# Editing a helical minibinder against a glycine cleavage system transcriptional repressor

Target, the gammaproteobacterial repressor (possibly one domain of it): MRHNLVISLISDDKPGIVEQVACIVEECHGNWHDSHMARWHGKFAGIIAISVAVEHKVSLIEALSGLNDKGIQLQISEGNGTSSSHTSEMGLQLTGPDRPGIVKEVSSALASRGINLLSLTTECGSMPWSGEPLFEAEGHIQPPSNIDLAELDDALDTIADELGIDINLLEVSTPTRDH

Starting binder, 72 residues: SMAMLMRQIQDARAVIQAGEPLLQMHQDELRELQAAGKPEDADRIAHAKKMIKFYKSFIGAVKEWLSEAEAQ

The site is a face of the target's β-strands, with hydrophobic side chains (Val6, Ile10, Ala45, Ile47), a polar patch (Ser8, Gln75, Ser77) and a stretch from His36 to Trp40. The binder lays two helices across it. Helix 1 contributes residues from Leu5 to His26, and helix 2 from Met51 to Ala69.

The structures and binding effects here are all a model's predictions, plausible guesses that have not been measured. Each step edits the incumbent, the best design so far, and is compared with it.

## Step 1: Phe58→Trp

Binder Phe58, in helix 2, rests on target Leu9, Ile10, Ala45 and Ile47. The edit is predicted to be very harmful, and the starting design stays. The variant has no reliable placement on the target, perhaps because the larger indole is awkward to fit in this central spot.

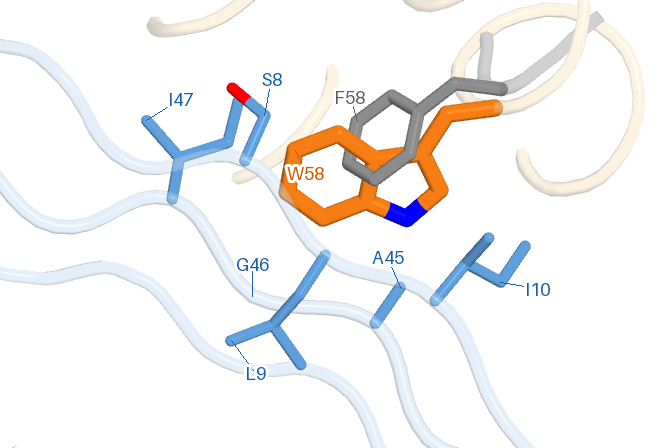
Phe58→Trp overlaid on the incumbent's pose near target Leu9, Ile10, Ala45 and Ile47, with the old side chain gray, the new one orange and target residues blue. Here and below, any dashes link polar atoms that lie close in one sampled model; the text counts only contacts that most of the models share.

## Step 2: Leu22→Arg/Trp65→Ile

Leu22, in helix 1, touches target Val6 and Ile47. Trp65, in helix 2, spreads over target Ile10, Ala38, Trp40 and Lys43 through Ala45. Together the edits are predicted to be severely harmful and are dropped. No convincing complex forms. A charge against hydrophobic residues or the loss of a broad ring could each be responsible.

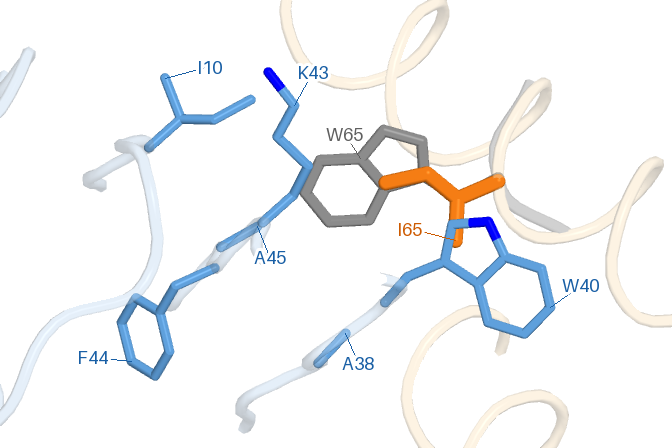
Trp65→Ile overlaid on the incumbent's pose, by target Ile10, Trp40, Lys43 and Phe44.

## Step 3: Leu22→Met

Here only Leu22, the binder's contact with target Val6 and Ile47, changes. The prediction is again one of great harm, so leucine stays. The model cannot settle on a docking. Methionine is also hydrophobic, which suggests that leucine's particular shape matters.

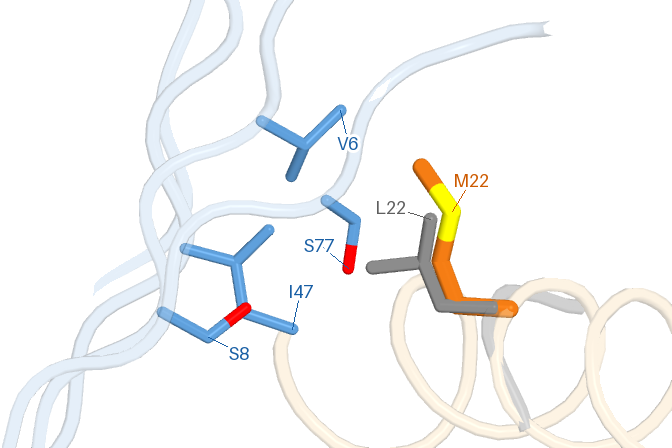
Leu22→Met overlaid on the incumbent's pose, near target Val6 and Ile47.

## Step 4: Ala12→Lys

Ala12, in helix 1, only grazes target Ala38. Lysine is predicted to be very harmful and is not kept. The binding mode becomes uncertain. One possible cause is a positive charge placed near the target's own Arg39 and Lys43.

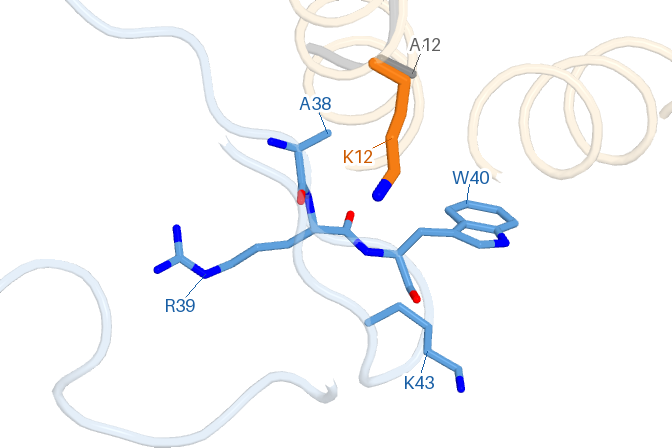
Ala12→Lys overlaid on the incumbent's pose, with target Ala38, Arg39, Trp40 and Lys43.

## Step 5: His26→Tyr

His26, in helix 1, hydrogen-bonds to target Ser77. This edit is predicted to be helpful, and the variant becomes the incumbent. Tyr26 keeps a hydrogen bond to Ser77 and also leans against it, while the binder shifts and its Met51 leaves that serine. The longer phenol probably suits the spot by offering both a polar tip and a packing surface.

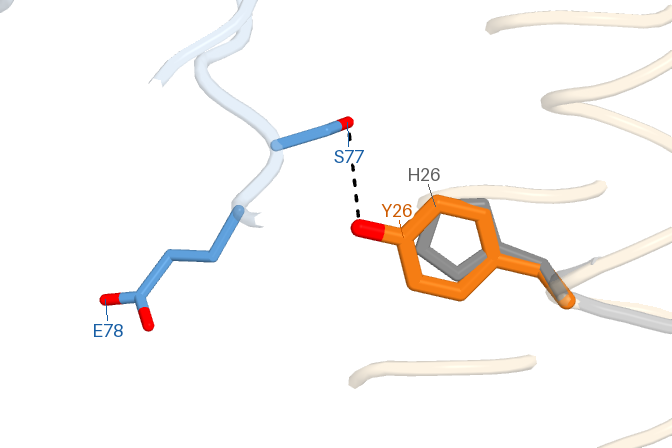
His26→Tyr beside target Ser77 and Glu78, with the old binder overlaid on the new pose.

## Step 6: Phe54→Leu

In the incumbent, Phe54 of helix 2 covers target Ser8, Gln73 and Gln75. A strongly harmful effect is predicted, and the edit is discarded. The variant finds no dependable position. A flat ring may lie across these polar side chains better than a smaller, branched group can.

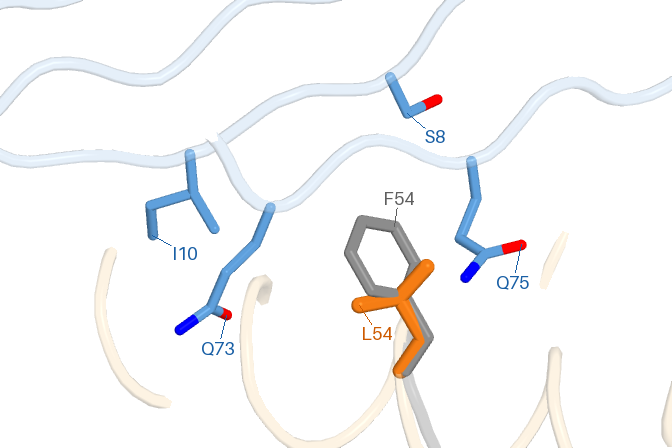
Phe54→Leu overlaid on the incumbent's pose, near target Ser8, Gln73 and Gln75.

## Step 7: Val62→Ile/Glu68→Asp

Both positions are in helix 2. Val62 brushes target Ala45, and Glu68 lies against target Trp40 and hydrogen-bonds to it. The pair is predicted to be very harmful, leaving the incumbent unchanged.

Ile62 reaches Trp40 and Ala45, but the shorter Asp68 holds no lasting contact. The binder moves: its Met51 regains target Ser77, its Leu5 and Gln8 leave Trp40, and its Trp65 leaves target Ile10. A disturbed grip around Trp40 is a likely cause, though either edit could produce it.

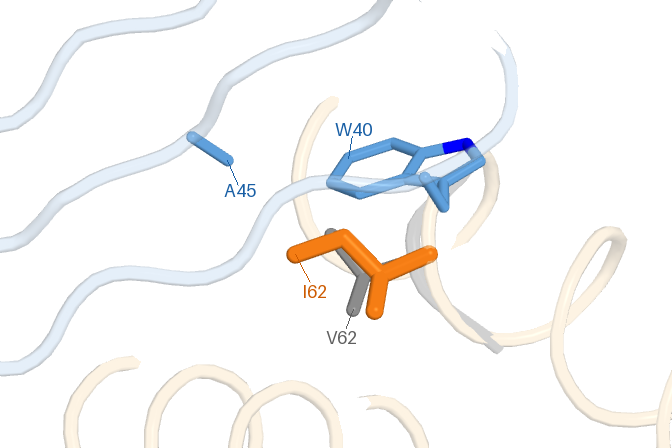
Val62→Ile by target Trp40 and Ala45, with the old binder overlaid on the new pose.

## Step 8: Phe58→Leu

Phe58 now touches target Ser8 as well as Leu9, Ile10, Ala45 and Ile47. Leucine is predicted to be highly harmful here, so the ring stays.

Leu58 reaches only Ile10 and Ala45, and the binder slides. Its Phe54 gains target Leu9 and its Val62 gains target Trp40, but Leu5 and Gln8 lose Trp40 and Leu22 loses Ile47. In this background the ring seems to help hold helix 1 in place.

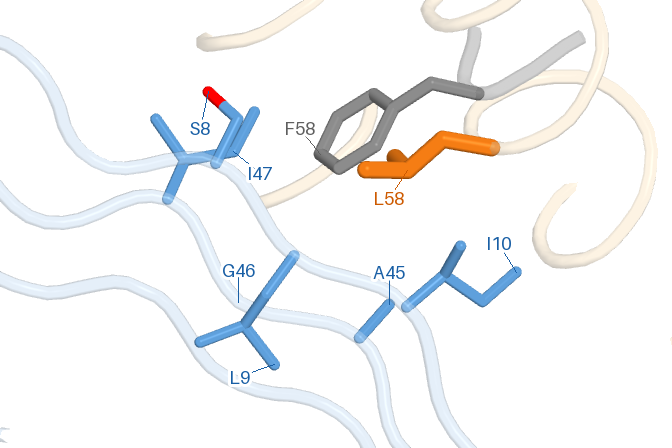
Phe58→Leu among target Ser8, Leu9, Ile10, Ala45 and Ile47.

## Step 9: Ala12→Leu/Ala71→Ser

Ala12 makes a glancing contact with target Ala38, while Ala71, at the end of helix 2, has no persistent partner on the target. The combination is predicted to be helpful and becomes the incumbent.

Leu12 settles against Ala38, which binder Trp65 no longer touches, and Ser71 stays free of the target. Added hydrophobic contact, without the charge lysine brought, is a plausible explanation. Neither edit is tested alone, however, so the credit belongs to the pair.

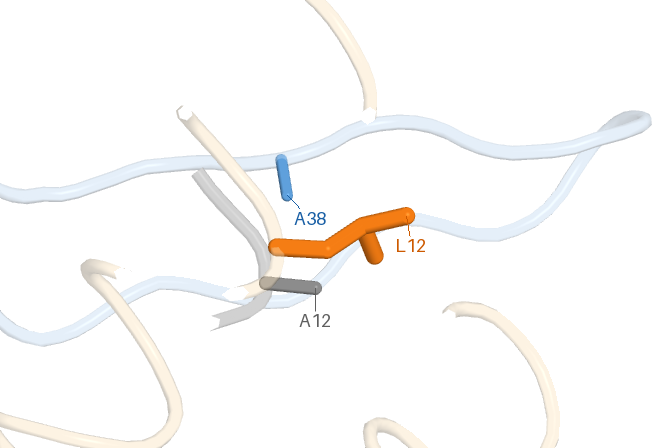
Ala12→Leu next to target Ala38.

## Step 10: Arg7→Asn/Val15→Phe

In helix 1, Arg7 makes no regular contact with the target, and Val15 sits on target His36 and Met37. These edits are predicted to be very harmful and are set aside.

Asn7 stays clear of the target. Phe15 extends its reach to target Ala38, Ala45, Gly46 and Ile47, but binder Asp11, Ala14 and Ala18 lose their contacts. The ring may prop the helix off the surface, and asparagine, a poor helix former, may also contribute.

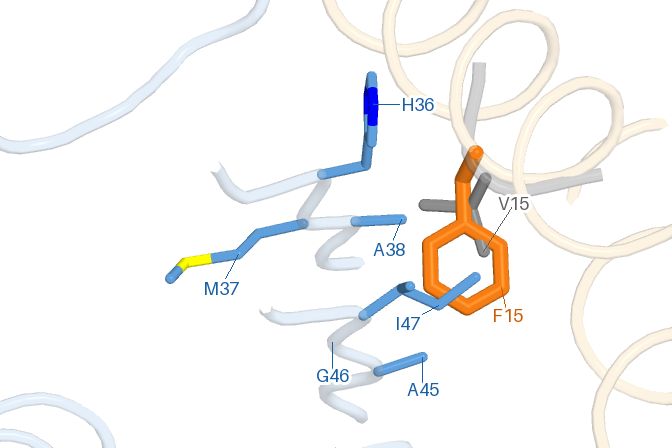
Val15→Phe by target His36, Met37, Ala38 and Ile47, with the old binder overlaid on the new pose.

## Step 11: Gln8→Val

Binder Gln8, in helix 1, lies against target Trp40. The edit is predicted to be harmless but brings no clear gain, so Gln8 stays. Valine touches the same tryptophan, suggesting that this contact does not need the amide.

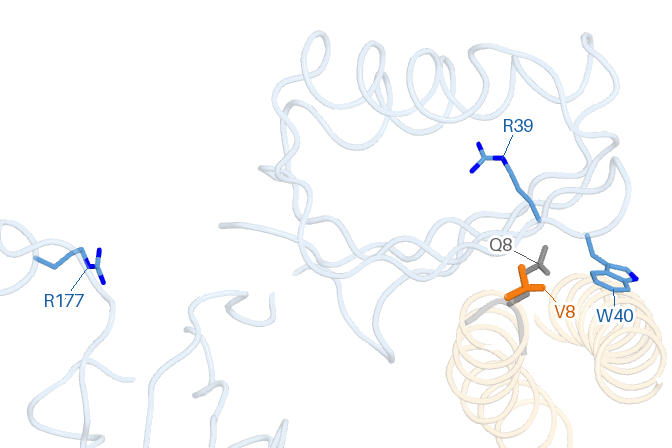
Gln8→Val near target Arg39, Trp40 and Arg177.

## Step 12: Leu22→Val/Phe58→Tyr

Leu22 touches target Ile47, and Phe58 covers target Ser8 through Ile10, Ala45 and Ile47. The predicted effect is harmful, and neither edit is kept.

Val22 merely skims target Val6 and Ser77. Tyr58 hydrogen-bonds to the backbone of target Leu9 and Gly46 but loses Ala45, while binder Val15 picks up Ile47. The new bonds may not repay the cost of burying a hydroxyl, or valine may be too short to replace leucine.

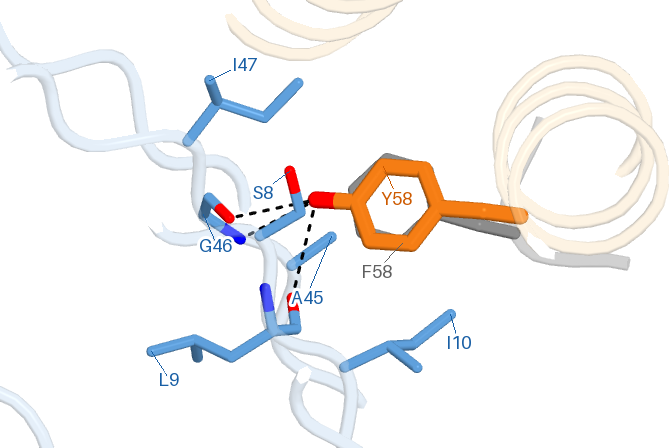
Phe58→Tyr with target Ser8, Leu9, Ile10, Gly46 and Ile47.

## Step 13: Lys53→Glu

Lys53, in helix 2, has no lasting contact with the target. Reversing its charge is predicted to be harmless, with no real advantage, and the incumbent stands. Glu53 does not engage the target either, which probably explains the indifference.

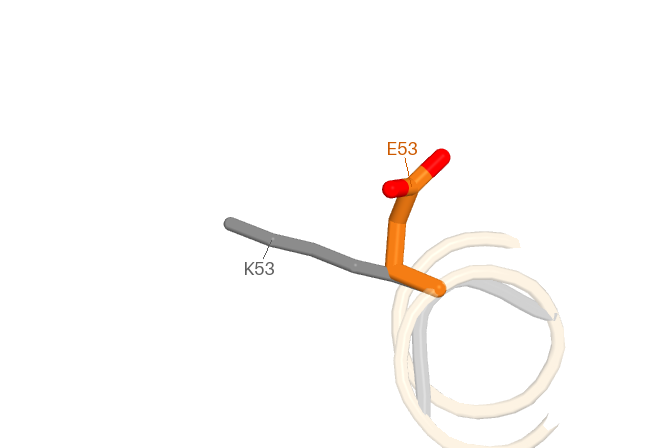
Lys53→Glu with the old binder overlaid on the new pose, and no target residue close enough to draw.

## Step 14: Trp65→Ile

Trp65 spans target Ile10, Trp40, Lys43, Phe44 and Ala45. On its own, this edit is predicted to be very harmful, and tryptophan stays. Ile65 retains only Trp40 and Lys43, and binder Glu68 loses its hydrogen bond to Trp40. The broad indole appears both to bridge the strands and to support that neighbouring bond.

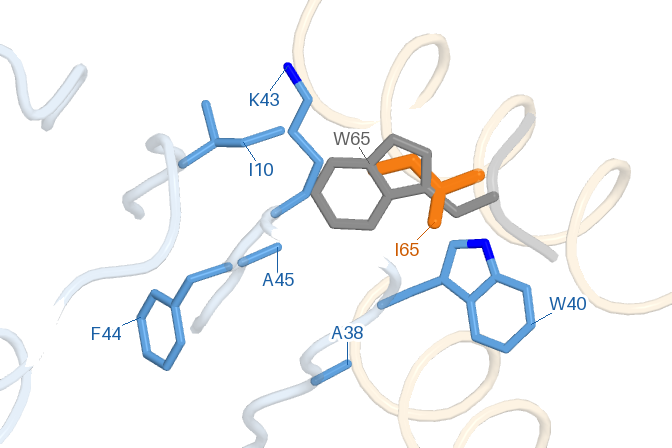
Trp65→Ile among target Ile10, Trp40, Lys43, Phe44 and Ala45.

## Step 15: Phe58→Leu

The edit from step 8 is applied to an incumbent carrying Leu12 and Ser71, where Phe58 still covers target Ser8 through Ile10, Ala45 and Ile47. This time it is predicted to be harmless, though no improvement, so Phe58 stays.

Leu58 touches only Ile10, and binder Val15 gains Ile47. The newer background may steady helix 1 enough to tolerate a smaller residue, but the contacts do not establish this.

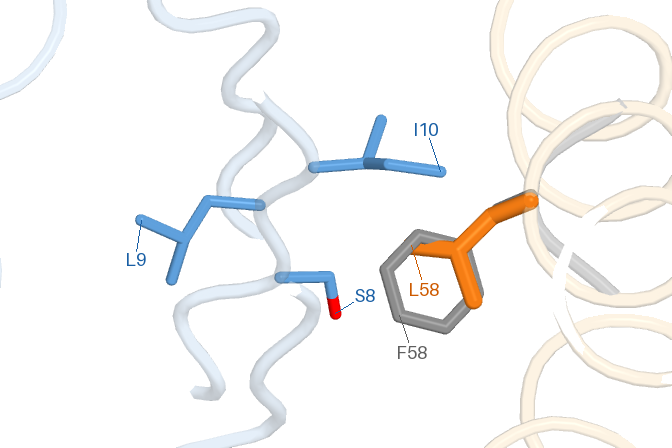
Phe58→Leu by target Ser8, Leu9 and Ile10, with the old binder overlaid on the new pose.

## Step 16: Gln8→Asp/Phe58→Trp

Binder Gln8 rests on target Trp40, and Phe58 occupies its patch between target Ile10 and Ile47. The pair is predicted to be harmful and is not adopted.

Asp8 still touches Trp40. Trp58 keeps most of the patch and hydrogen-bonds to the backbone of target Leu9. Binder Leu12 gains Trp40 and Val15 gains target Ala38, but Leu22 loses Ile47. Indole bulk would fit with step 1, although aspartate, which is unfavorable within helices, may share the blame.

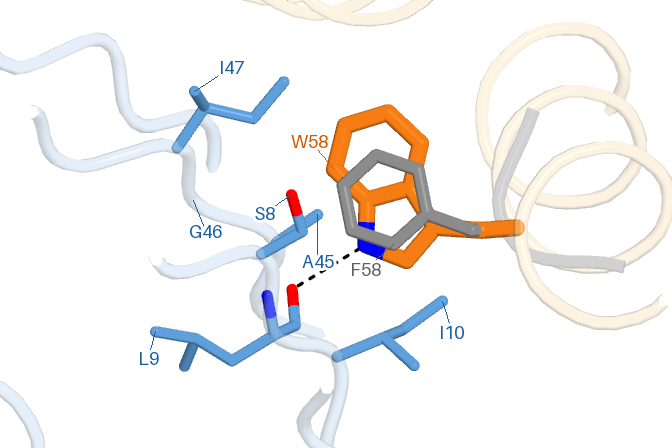
Phe58→Trp with target Leu9, Ile10, Ala45 and Ile47.

## The best design and what the target wants

The best design is the incumbent from step 9, carrying Ala12→Leu/His26→Tyr/Ala71→Ser. It is predicted to be a large improvement on the start, with a confidently modelled interface.

Final sequence: SMAMLMRQIQDLRAVIQAGEPLLQMYQDELRELQAAGKPEDADRIAHAKKMIKFYKSFIGAVKEWLSEAESQ

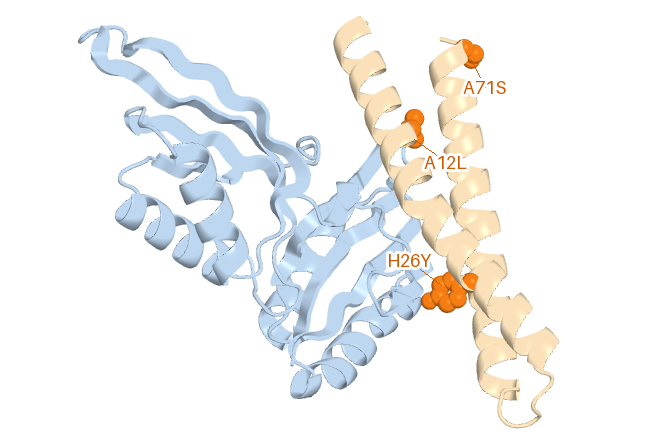
The whole final complex, with the target pale blue, the binder pale orange and side chains that differ from the start as orange spheres.

The predictions favor an aromatic face on helix 2. Trp65 supplies a broad ring beside target Trp40, and Phe54 covers target Ser8, Gln73 and Gln75. Both fare badly when made aliphatic. Phenylalanine is the safest choice at binder position 58, over target Ile10 and Ile47. Leucine is tolerated there in only one background, and no variant with tyrosine or tryptophan does as well, despite added hydrogen bonds.

On helix 1, the predictions favor leucine at 22 against target Ile47, and tyrosine at 26 to bond with and lean on target Ser77. Leu12 against target Ala38 is favored in combination with Ser71. Binder Tyr55, which hydrogen-bonds to target Ser8 and Ser77, is never varied. The binder tolerates valine at 8 and glutamate at 53.

The predictions argue against lysine at binder position 12 and methionine at 22. They also caution, from paired edits only, against a bulky residue at 15 and against disturbing Val62 and Glu68 near target Trp40. Extra contacts from one side chain do not appear to pay when its neighbours lose theirs.